Scientist: The target is an antibiotic biosynthesis monooxygenase from Sphingomonadaceae: MHEKLIEHSHIVIKDGQAERYIELFPTFRDIFFSHPGAVSLRLLRDKAVENAFVCAMEWESAASKQLLIKSPEIKAWMEIFWPLVGNEKNSYFEDVG

The starting antibody Fv, numbered sequentially along each chain, is: VH: QVQLQQSGGGSVKPGGSLKLSCSASGFTYKTYIDSWVRQTPEKRLEWVASMLPGGIIRYPDTVKGRFTISRDTVKNIVYLQMSSLRSEDTAMYYCVREVGYDDYWGQGTTVTVSS VL: DVLLTQTPLSLPVSLGEQASISCRSSQSLSSGSSFYYFEWYLQKPGQSPKLLIYKEGIRASGVPDRFSGSGSGTDFTLKISRVEAEDLGIYYCFQYFPGRYTFGGGTKLEIK

Co-folded model of the target and the binder:
Amino acid sequence: MHEKLIEHSHIVIKDGQAERYIELFPTFRDIFFSHPGAVSLRLLRDKAVENAFVCAMEWESAASKQLLIKSPEIKAWMEIFWPLVGNEKNSYFEDVG
Amino acid sequence: QVQLQQSGGGSVKPGGSLKLSCSASGFTYKTYIDSWVRQTPEKRLEWVASMLPGGIIRYPDTVKGRFTISRDTVKNIVYLQMSSLRSEDTAMYYCVREVGYDDYWGQGTTVTVSS
Amino acid sequence: DVLLTQTPLSLPVSLGEQASISCRSSQSLSSGSSFYYFEWYLQKPGQSPKLLIYKEGIRASGVPDRFSGSGSGTDFTLKISRVEAEDLGIYYCFQYFPGRYTFGGGTKLEIK
Repeated sequence: MHEKLIEHSHIVIKDGQAERYIELFPTFRDIFFSHPGAVSLRLLRDKAVENAFVCAMEWESAASKQLLIKSPEIKAWMEIFWPLVGNEKNSYFEDVG
Repeated sequence: QVQLQQSGGGSVKPGGSLKLSCSASGFTYKTYIDSWVRQTPEKRLEWVASMLPGGIIRYPDTVKGRFTISRDTVKNIVYLQMSSLRSEDTAMYYCVREVGYDDYWGQGTTVTVSS
Repeated sequence: DVLLTQTPLSLPVSLGEQASISCRSSQSLSSGSSFYYFEWYLQKPGQSPKLLIYKEGIRASGVPDRFSGSGSGTDFTLKISRVEAEDLGIYYCFQYFPGRYTFGGGTKLEIK
């Protein structure tokens, strides 16, 4: 049995770049769902903390994520995404409900 | 079967130019990265160019402004145009294609820059 | 630029011995998630380099399980549990942190 991977990426975007990130996010969404094992994806904007987002991701397994992050598409995404990022931290979850 | 076949190497004097070619065949995947990596006579590997999906191109400072990676998508050929060549550009040049979850390397083409 | 320093430069071994190769990065290669922008390549005599291990320690297709990789952001280690003749060649570490990519100087694995 393989275990689902639930990951929240907590992203603080550089000042003045938040709307640019939102505009580019559909590009990441298309990549994410084009690879096997993609389950769900949400981009959430914090209402209280400026430039703060959570990218909530779910894969069927850790192996599914590994295939995505090896891909040429994600390497290209990182070249345009990384310059926008001030800070990033990831949290991992177990489904207990 | 996939293949990267290289051509266009040779000897040139400092300040000269060469254009390397890398013919790709047998690839069916639509998204890929093309790169050039060189190996010096001392066996050091150096990345010199990449063309990523979405038109993103990257070079290290050592070759920026002198080398240009380009692609003919009809002929499926990747090029490295080299100008203002220096003796330290002497190396075996490999083209590399990353496709899906694998990488493929050409056979290598020797470039010698000497007086 | 991110500097990768490999040690040792030359590693003589007897067949069947364990081998360990180190690579140190001048900056963290962590993605902020469960992987690193880091790979190991092997170039056997007369061949092009080939991907051996990507990220921290995931073996590429066809790579025997006697190869293992580990790391902690700036310090990475490749281990071979029992060296075979087909393992001889030059090992390179590689980083691809967004922006610019670099290789380590190489470690030549050779028979004592």

Colleague: All structures here, and all verdicts on binding, are computed rather than measured.

Scientist: Is predicted binding lower or higher after VL p.Phe97Met and p.Gly99Ala?

Colleague: Far lower, so the starting design remains the current lead. In its CDR-L3, Phe97 rests against target Trp82 and the Gly99 backbone hydrogen-bonds to target Glu79. The mutant cannot be placed reliably, so blaming the lost ring or reduced backbone freedom is conjecture.

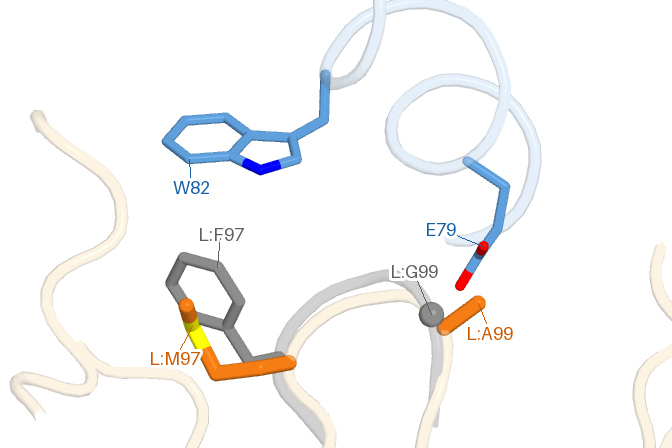
VL p.Phe97Met and p.Gly99Ala overlaid on the earlier pose by target Glu79 and Trp82, with old side chains gray, new ones orange and target residues blue. Each close-up shows one of several predicted models, with close polar atoms joined by dashes; some don't hold up in repeat predictions, and the text doesn't count them.

Scientist: Does the mutant with VH p.Gly100Lys and VL p.Glu56Tyr lose predicted affinity?

Colleague: No, it gains, and becomes the current lead. In CDR-H3, Lys100 only brushes target Lys70, Ser71 and Pro72, as glycine did. In CDR-L2, Tyr56 grazes target Gln66, where glutamate had no lasting contact. Such faint contacts don't explain the gain.

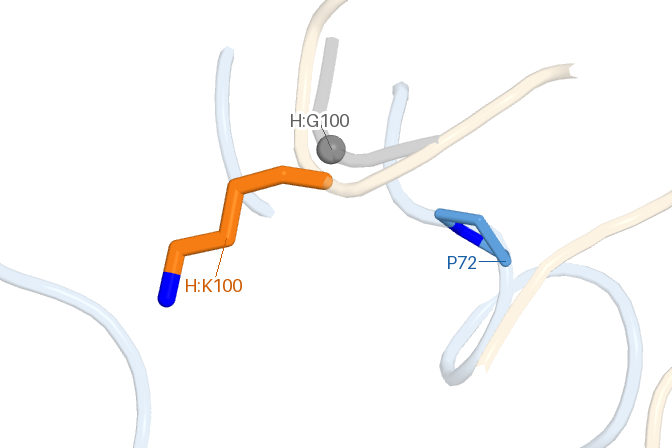
VH p.Gly100Lys beside target Pro72.

Scientist: Are VH p.Lys100Ile and VL p.Tyr56Asp predicted to disrupt association?

Colleague: No, it is essentially unaffected, and the current lead stays. Ile100 packs against target Leu67 and Lys70, while Asp56 hydrogen-bonds to target Gln66 and forms a salt bridge with Lys70. VH Tyr101 loses its hold on target His35, however, perhaps offsetting those additions.

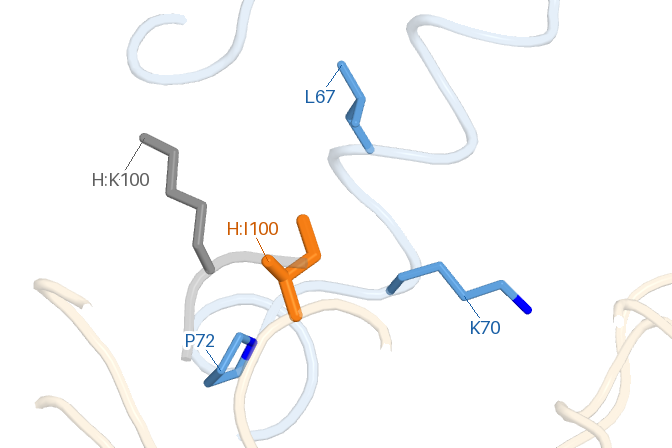
VH p.Lys100Ile with target Leu67, Lys70 and Pro72.

Scientist: Is modelled binding lower or higher after VH p.Val99Thr and VL p.Ser30Pro?

Colleague: Higher, and both mutations carry forward. In CDR-H3, Val99 skimmed target Pro72, whereas Thr99 makes a backbone hydrogen bond to target Lys70. Neither serine nor proline at 30, in CDR-L1, makes steady contact. The pose shifts, pairing VH Asp103 with Lys70 and bringing VL Phe35 onto target Met78, so the benefit may be indirect.

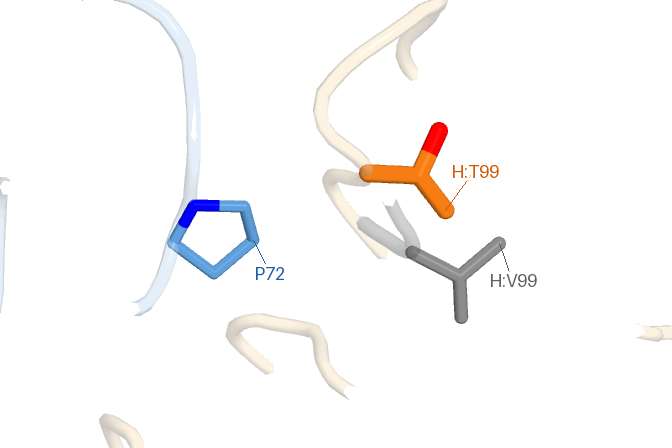
VH p.Val99Thr near target Pro72.

Scientist: Do VH p.Ile56Arg and VL p.Phe35Tyr cost any predicted affinity?

Colleague: Yes, and both are dropped. In CDR-H2, Ile56 covers target Ala76, Glu79 and Ile80, but arginine retains only Glu79. In CDR-L1, Tyr35 keeps phenylalanine's neighbours, including target Met78, Phe81 and Trp82. Lost nonpolar packing could be responsible, as could a hydroxyl in greasy surroundings.

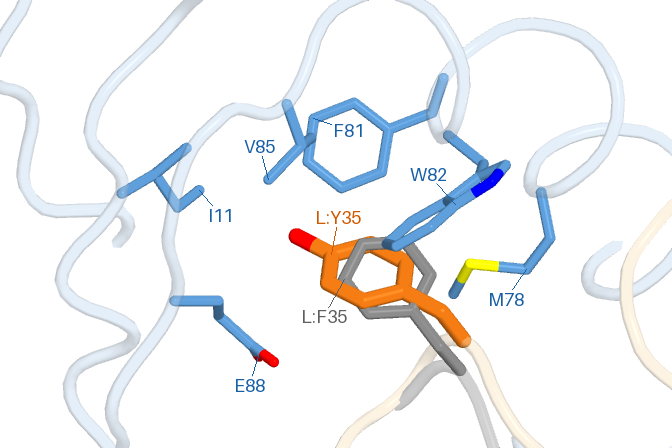
VL p.Phe35Tyr among target Met78, Phe81, Trp82 and Val85.

Scientist: Does VL p.Phe35Tyr with VH p.Thr99Ile disrupt modelled association?

Colleague: Yes, so the current lead stands. Ile99 lacks the backbone bond to target Lys70, and VH Asp103 loses its salt bridge there. Tyr35 moves toward target Ile69 and Ile74, keeping Met78. Two setbacks make tyrosine suspect, though it is never tested alone.

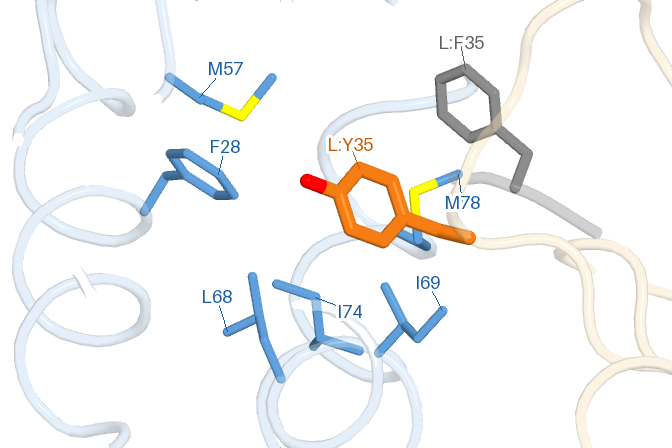
VL p.Phe35Tyr by target Ile69, Ile74 and Met78, with the old binder overlaid on the new pose.

Scientist: Is predicted binding lower or higher with VL p.Tyr37Trp and p.Tyr54Phe?

Colleague: Neither; it is essentially the same, and they aren't kept. In CDR-L1, Trp37 gives up tyrosine's hydrogen bond to the target Ile69 backbone but extends its packing to target Lys70 and Ile74. At framework position 54, phenylalanine touches Lys70 more lightly than tyrosine. These changes may cancel.

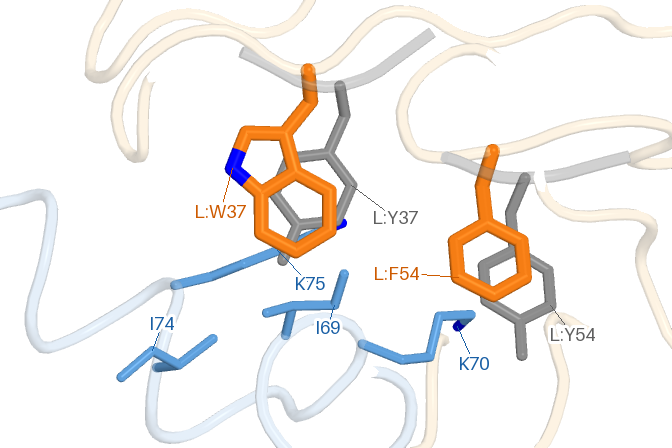
VL p.Tyr37Trp and p.Tyr54Phe with target Ile69, Lys70, Ile74 and Lys75.

Scientist: Does the VH p.Arg58Tyr and p.Lys100Gln mutant lose computed affinity?

Colleague: Yes, heavily, and it is discarded. Arg58 in CDR-H2 forms a salt bridge with target Glu79, while uncharged tyrosine finds no stable partner. Gln100 keeps target Leu67 but loses Ser71, and the pose moves. Since position 100 tolerated isoleucine earlier, the missing bridge seems the likelier cause.

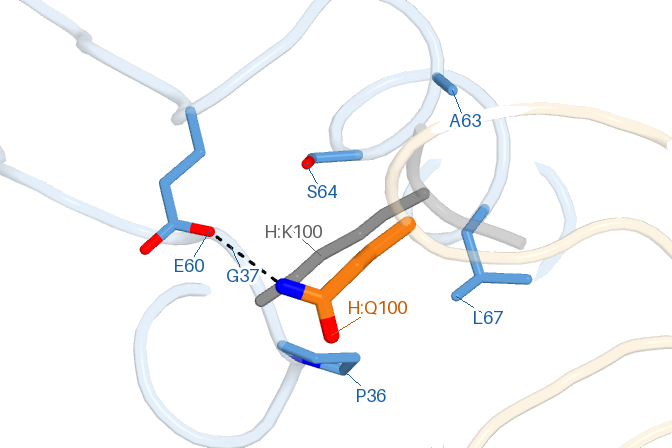
VH p.Lys100Gln near target Pro36, Ser64 and Leu67, with the old binder overlaid on the new pose.

Scientist: Are VL p.Lys55Ser and p.Pro98Phe expected to disrupt association?

Colleague: No, it is about the same, and the current lead is retained. In CDR-L2, Ser55 trades packing on target Ile69 for a hydrogen bond to target Gln66. In CDR-L3, proline touches target Met78, Glu79 and Trp82, but phenylalanine only Trp82, so the larger side chain adds no coverage.

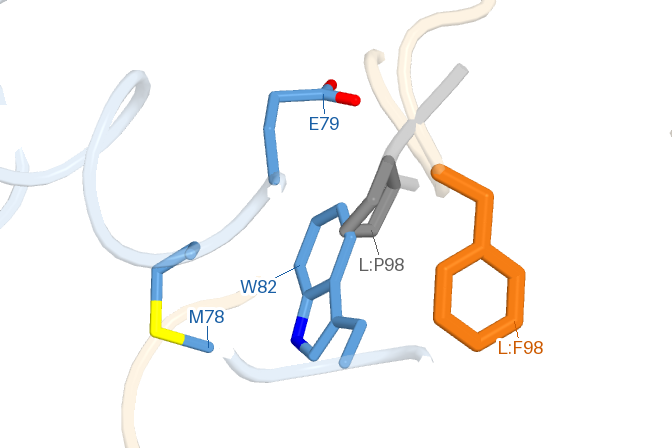
VL p.Pro98Phe with target Met78, Glu79 and Trp82.

Scientist: Is computed binding lower or higher after VH p.Leu52Tyr and VL p.Tyr101Met?

Colleague: Neither, so they aren't adopted. Tyr52 in CDR-H2 preserves leucine's packing on target Lys75 and Ala76 and adds a hydrogen bond to target Glu79. VL position 101, in CDR-L3, has no steady contact either way. VH Thr99 and Asp103 both release target Lys70, possibly cancelling the addition.

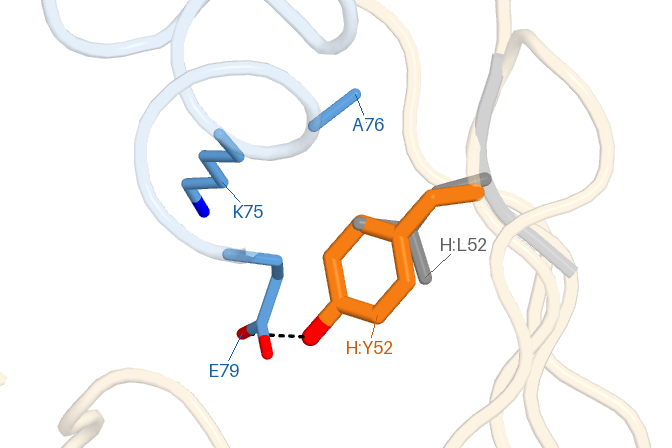
VH p.Leu52Tyr with target Lys75, Ala76 and Glu79.

Scientist: Does the VL p.Ser33Thr and p.Ile58Asn mutant lose predicted affinity?

Colleague: No, affinity is preserved, and the current lead stays. In CDR-L1, Ser33 skims target Glu88 and Asn90, and threonine skims Ile69 and Asn90. In CDR-L2, Asn58 loosens isoleucine's contact with target Gln66. Both positions seem peripheral at this stage.

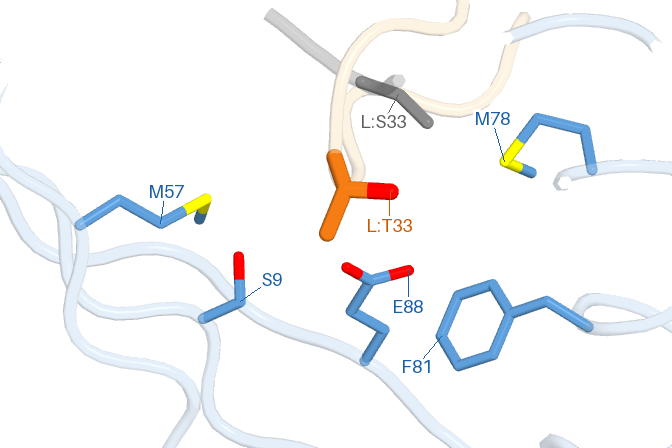
VL p.Ser33Thr near target Met78, Phe81 and Glu88, with the old binder overlaid on the new pose.

Scientist: Do VL p.Ser33Lys and p.Tyr96Ser disrupt predicted association?

Colleague: Yes, and neither is kept. Lys33 merely grazes target Asn90, forming no salt bridge with Glu88. In CDR-L3, Tyr96 hydrogen-bonds to target Glu79, whereas serine appears too short to reach the target. VL Phe35 also slips off target Phe81 and Trp82.

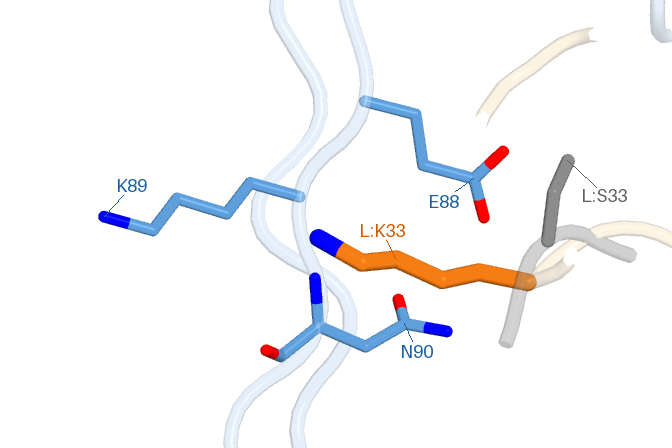
VL p.Ser33Lys beside target Glu88, Lys89 and Asn90.

Scientist: Is modelled binding lower or higher after VH p.Lys100Gly and VL p.Lys55Leu?

Colleague: Essentially the same, leaving the current lead in place. Restoring glycine sacrifices packing on target Leu67 and Ser71, while Leu55 keeps target Ile69 and adds Gln66. Either leucine compensates, or VH Lys100 contributes little.

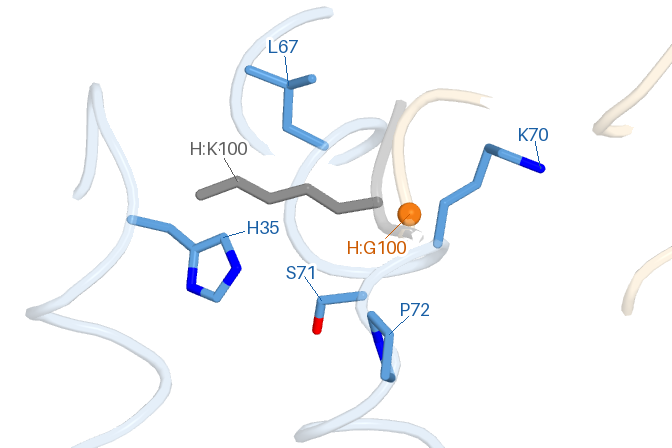
VH p.Lys100Gly with target His35, Leu67, Lys70, Ser71 and Pro72.

Scientist: Does the VL p.Tyr37Ile and p.Tyr96Trp mutant lose computed affinity?

Colleague: No, it gains, and takes over as the current lead. Ile37 still packs against target Ile69 but loses the backbone hydrogen bond and the contact with target Lys75. Trp96 exchanges its bond to target Glu79 for packing on Lys75 and Met78, whose long aliphatic portions plausibly suit a broad ring. VL Ser34 also gains hydrogen bonds to target Glu7 and Lys65. The two mutations' contributions can't be separated.

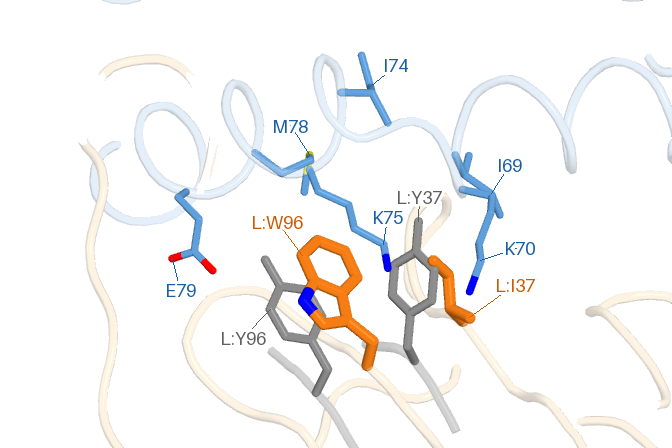
VL p.Tyr37Ile and p.Tyr96Trp with target Ile69, Lys75, Met78 and Glu79.

Scientist: Are VH p.Tyr101His and VL p.Glu39Tyr expected to disrupt association?

Colleague: Yes, so both are set aside. In CDR-H3, Tyr101 leans on target Leu67, while histidine has no lasting contact. In CDR-L1, Glu39 forms a salt bridge with target Lys70, which tyrosine only brushes. Either the lost packing or the lost charge pairing could account for this.

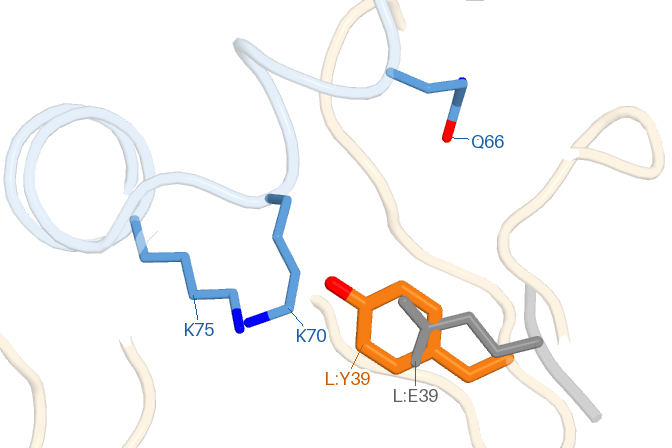
VL p.Glu39Tyr near target Gln66, Lys70 and Lys75.

Scientist: Is predicted binding lower or higher after VH p.Leu52Lys and VL p.Gly32Ser?

Colleague: Far lower, and the current lead holds. Lys52 keeps leucine's contacts and even adds a salt bridge to target Glu79, though it puts positive charge beside target Lys75. In CDR-L1, Ser32 loses glycine's backbone bond to target Asn90, and VL Ser33 and Ser34 lose theirs to target Glu88. The loop may need glycine's flexibility, but lysine could also be at fault.

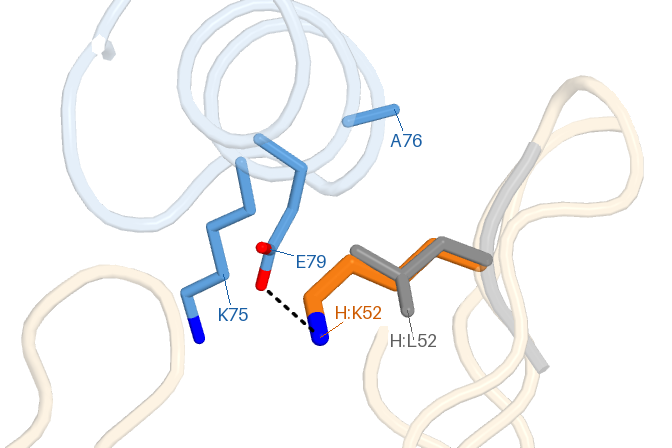
VH p.Leu52Lys with target Lys75, Ala76 and Glu79.

Scientist: Does the VL p.Tyr36Phe and p.Ile37Val mutant lose modelled affinity?

Colleague: No, affinity is preserved, and neither mutation carries forward. In CDR-L1, Tyr36 hardly touches target Ile69, whereas phenylalanine packs against target Met78 and Trp82. The shorter Val37 loosens contact with Ile69, and the loop's hydrogen bonds to target Glu88 disappear, perhaps balancing the new packing.

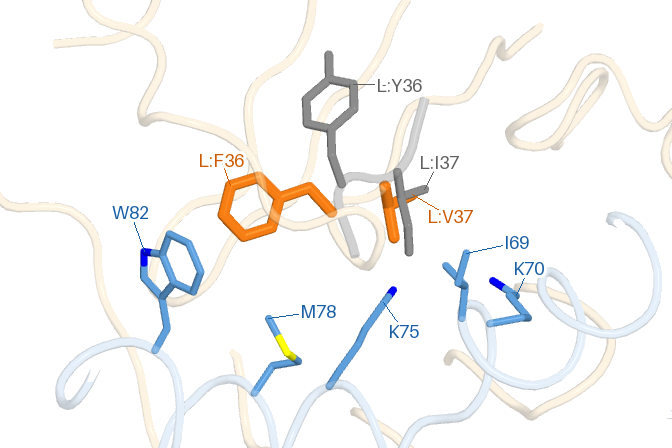
VL p.Tyr36Phe and p.Ile37Val with target Ile69, Met78 and Trp82.

Scientist: Which design is best overall?

Colleague: The one carrying VH p.Val99Thr and p.Gly100Lys, with VL p.Ser30Pro, p.Tyr37Ile, p.Glu56Tyr and p.Tyr96Trp. It is predicted to bind far better than the start, with a confidently modelled interface.

Its sequence is: VH: QVQLQQSGGGSVKPGGSLKLSCSASGFTYKTYIDSWVRQTPEKRLEWVASMLPGGIIRYPDTVKGRFTISRDTVKNIVYLQMSSLRSEDTAMYYCVRETKYDDYWGQGTTVTVSS VL: DVLLTQTPLSLPVSLGEQASISCRSSQSLPSGSSFYIFEWYLQKPGQSPKLLIYKYGIRASGVPDRFSGSGSGTDFTLKISRVEAEDLGIYYCFQWFPGRYTFGGGTKLEIK

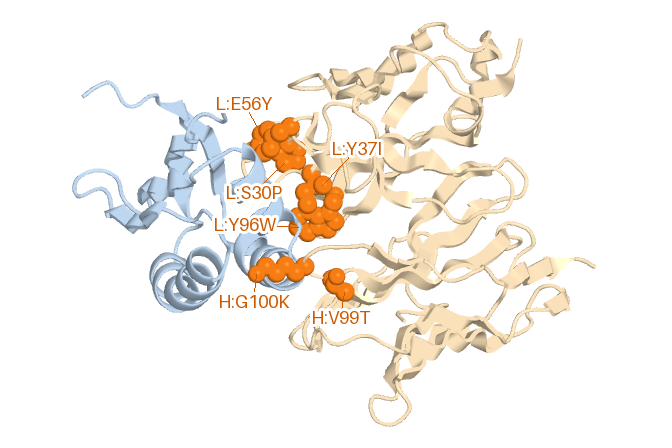
The whole final complex, with the target pale blue, the binder pale orange and side chains that differ from the start as orange spheres.

Scientist: What does this target want from a binder?

Colleague: The predictions favor complementary charges and nonpolar cover along the target's helical surface from Ala62 to Trp82. Acidic VH Glu98, VH Asp103 and VL Glu39 meet target Lys70, with Glu98 also reaching Lys75, while basic VH Arg58 pairs with target Glu79.

Around these, they favor hydrophobic or aromatic side chains: VH Leu52 and Ile56 over target Ala76, VH Tyr101 on Leu67, VL Phe35 against Ile69, Ile74 and Met78, VL Trp96 on Lys75 and Met78, and VL Phe97 on Trp82. Small residues at VL 32 to 34 hydrogen-bond to the target's strands. VH 100 and VL 55 appear more permissive.

They argue against removing the charges at VH 58 or VL 39, putting positive charge at VH 52 or 56, adding a hydroxyl at VL 35, shrinking VL 96, or replacing the glycines at VL 32 and 99. Because every mutation came paired, each warning is an inference, and an extra hydrogen bond or salt bridge often brings no predicted gain.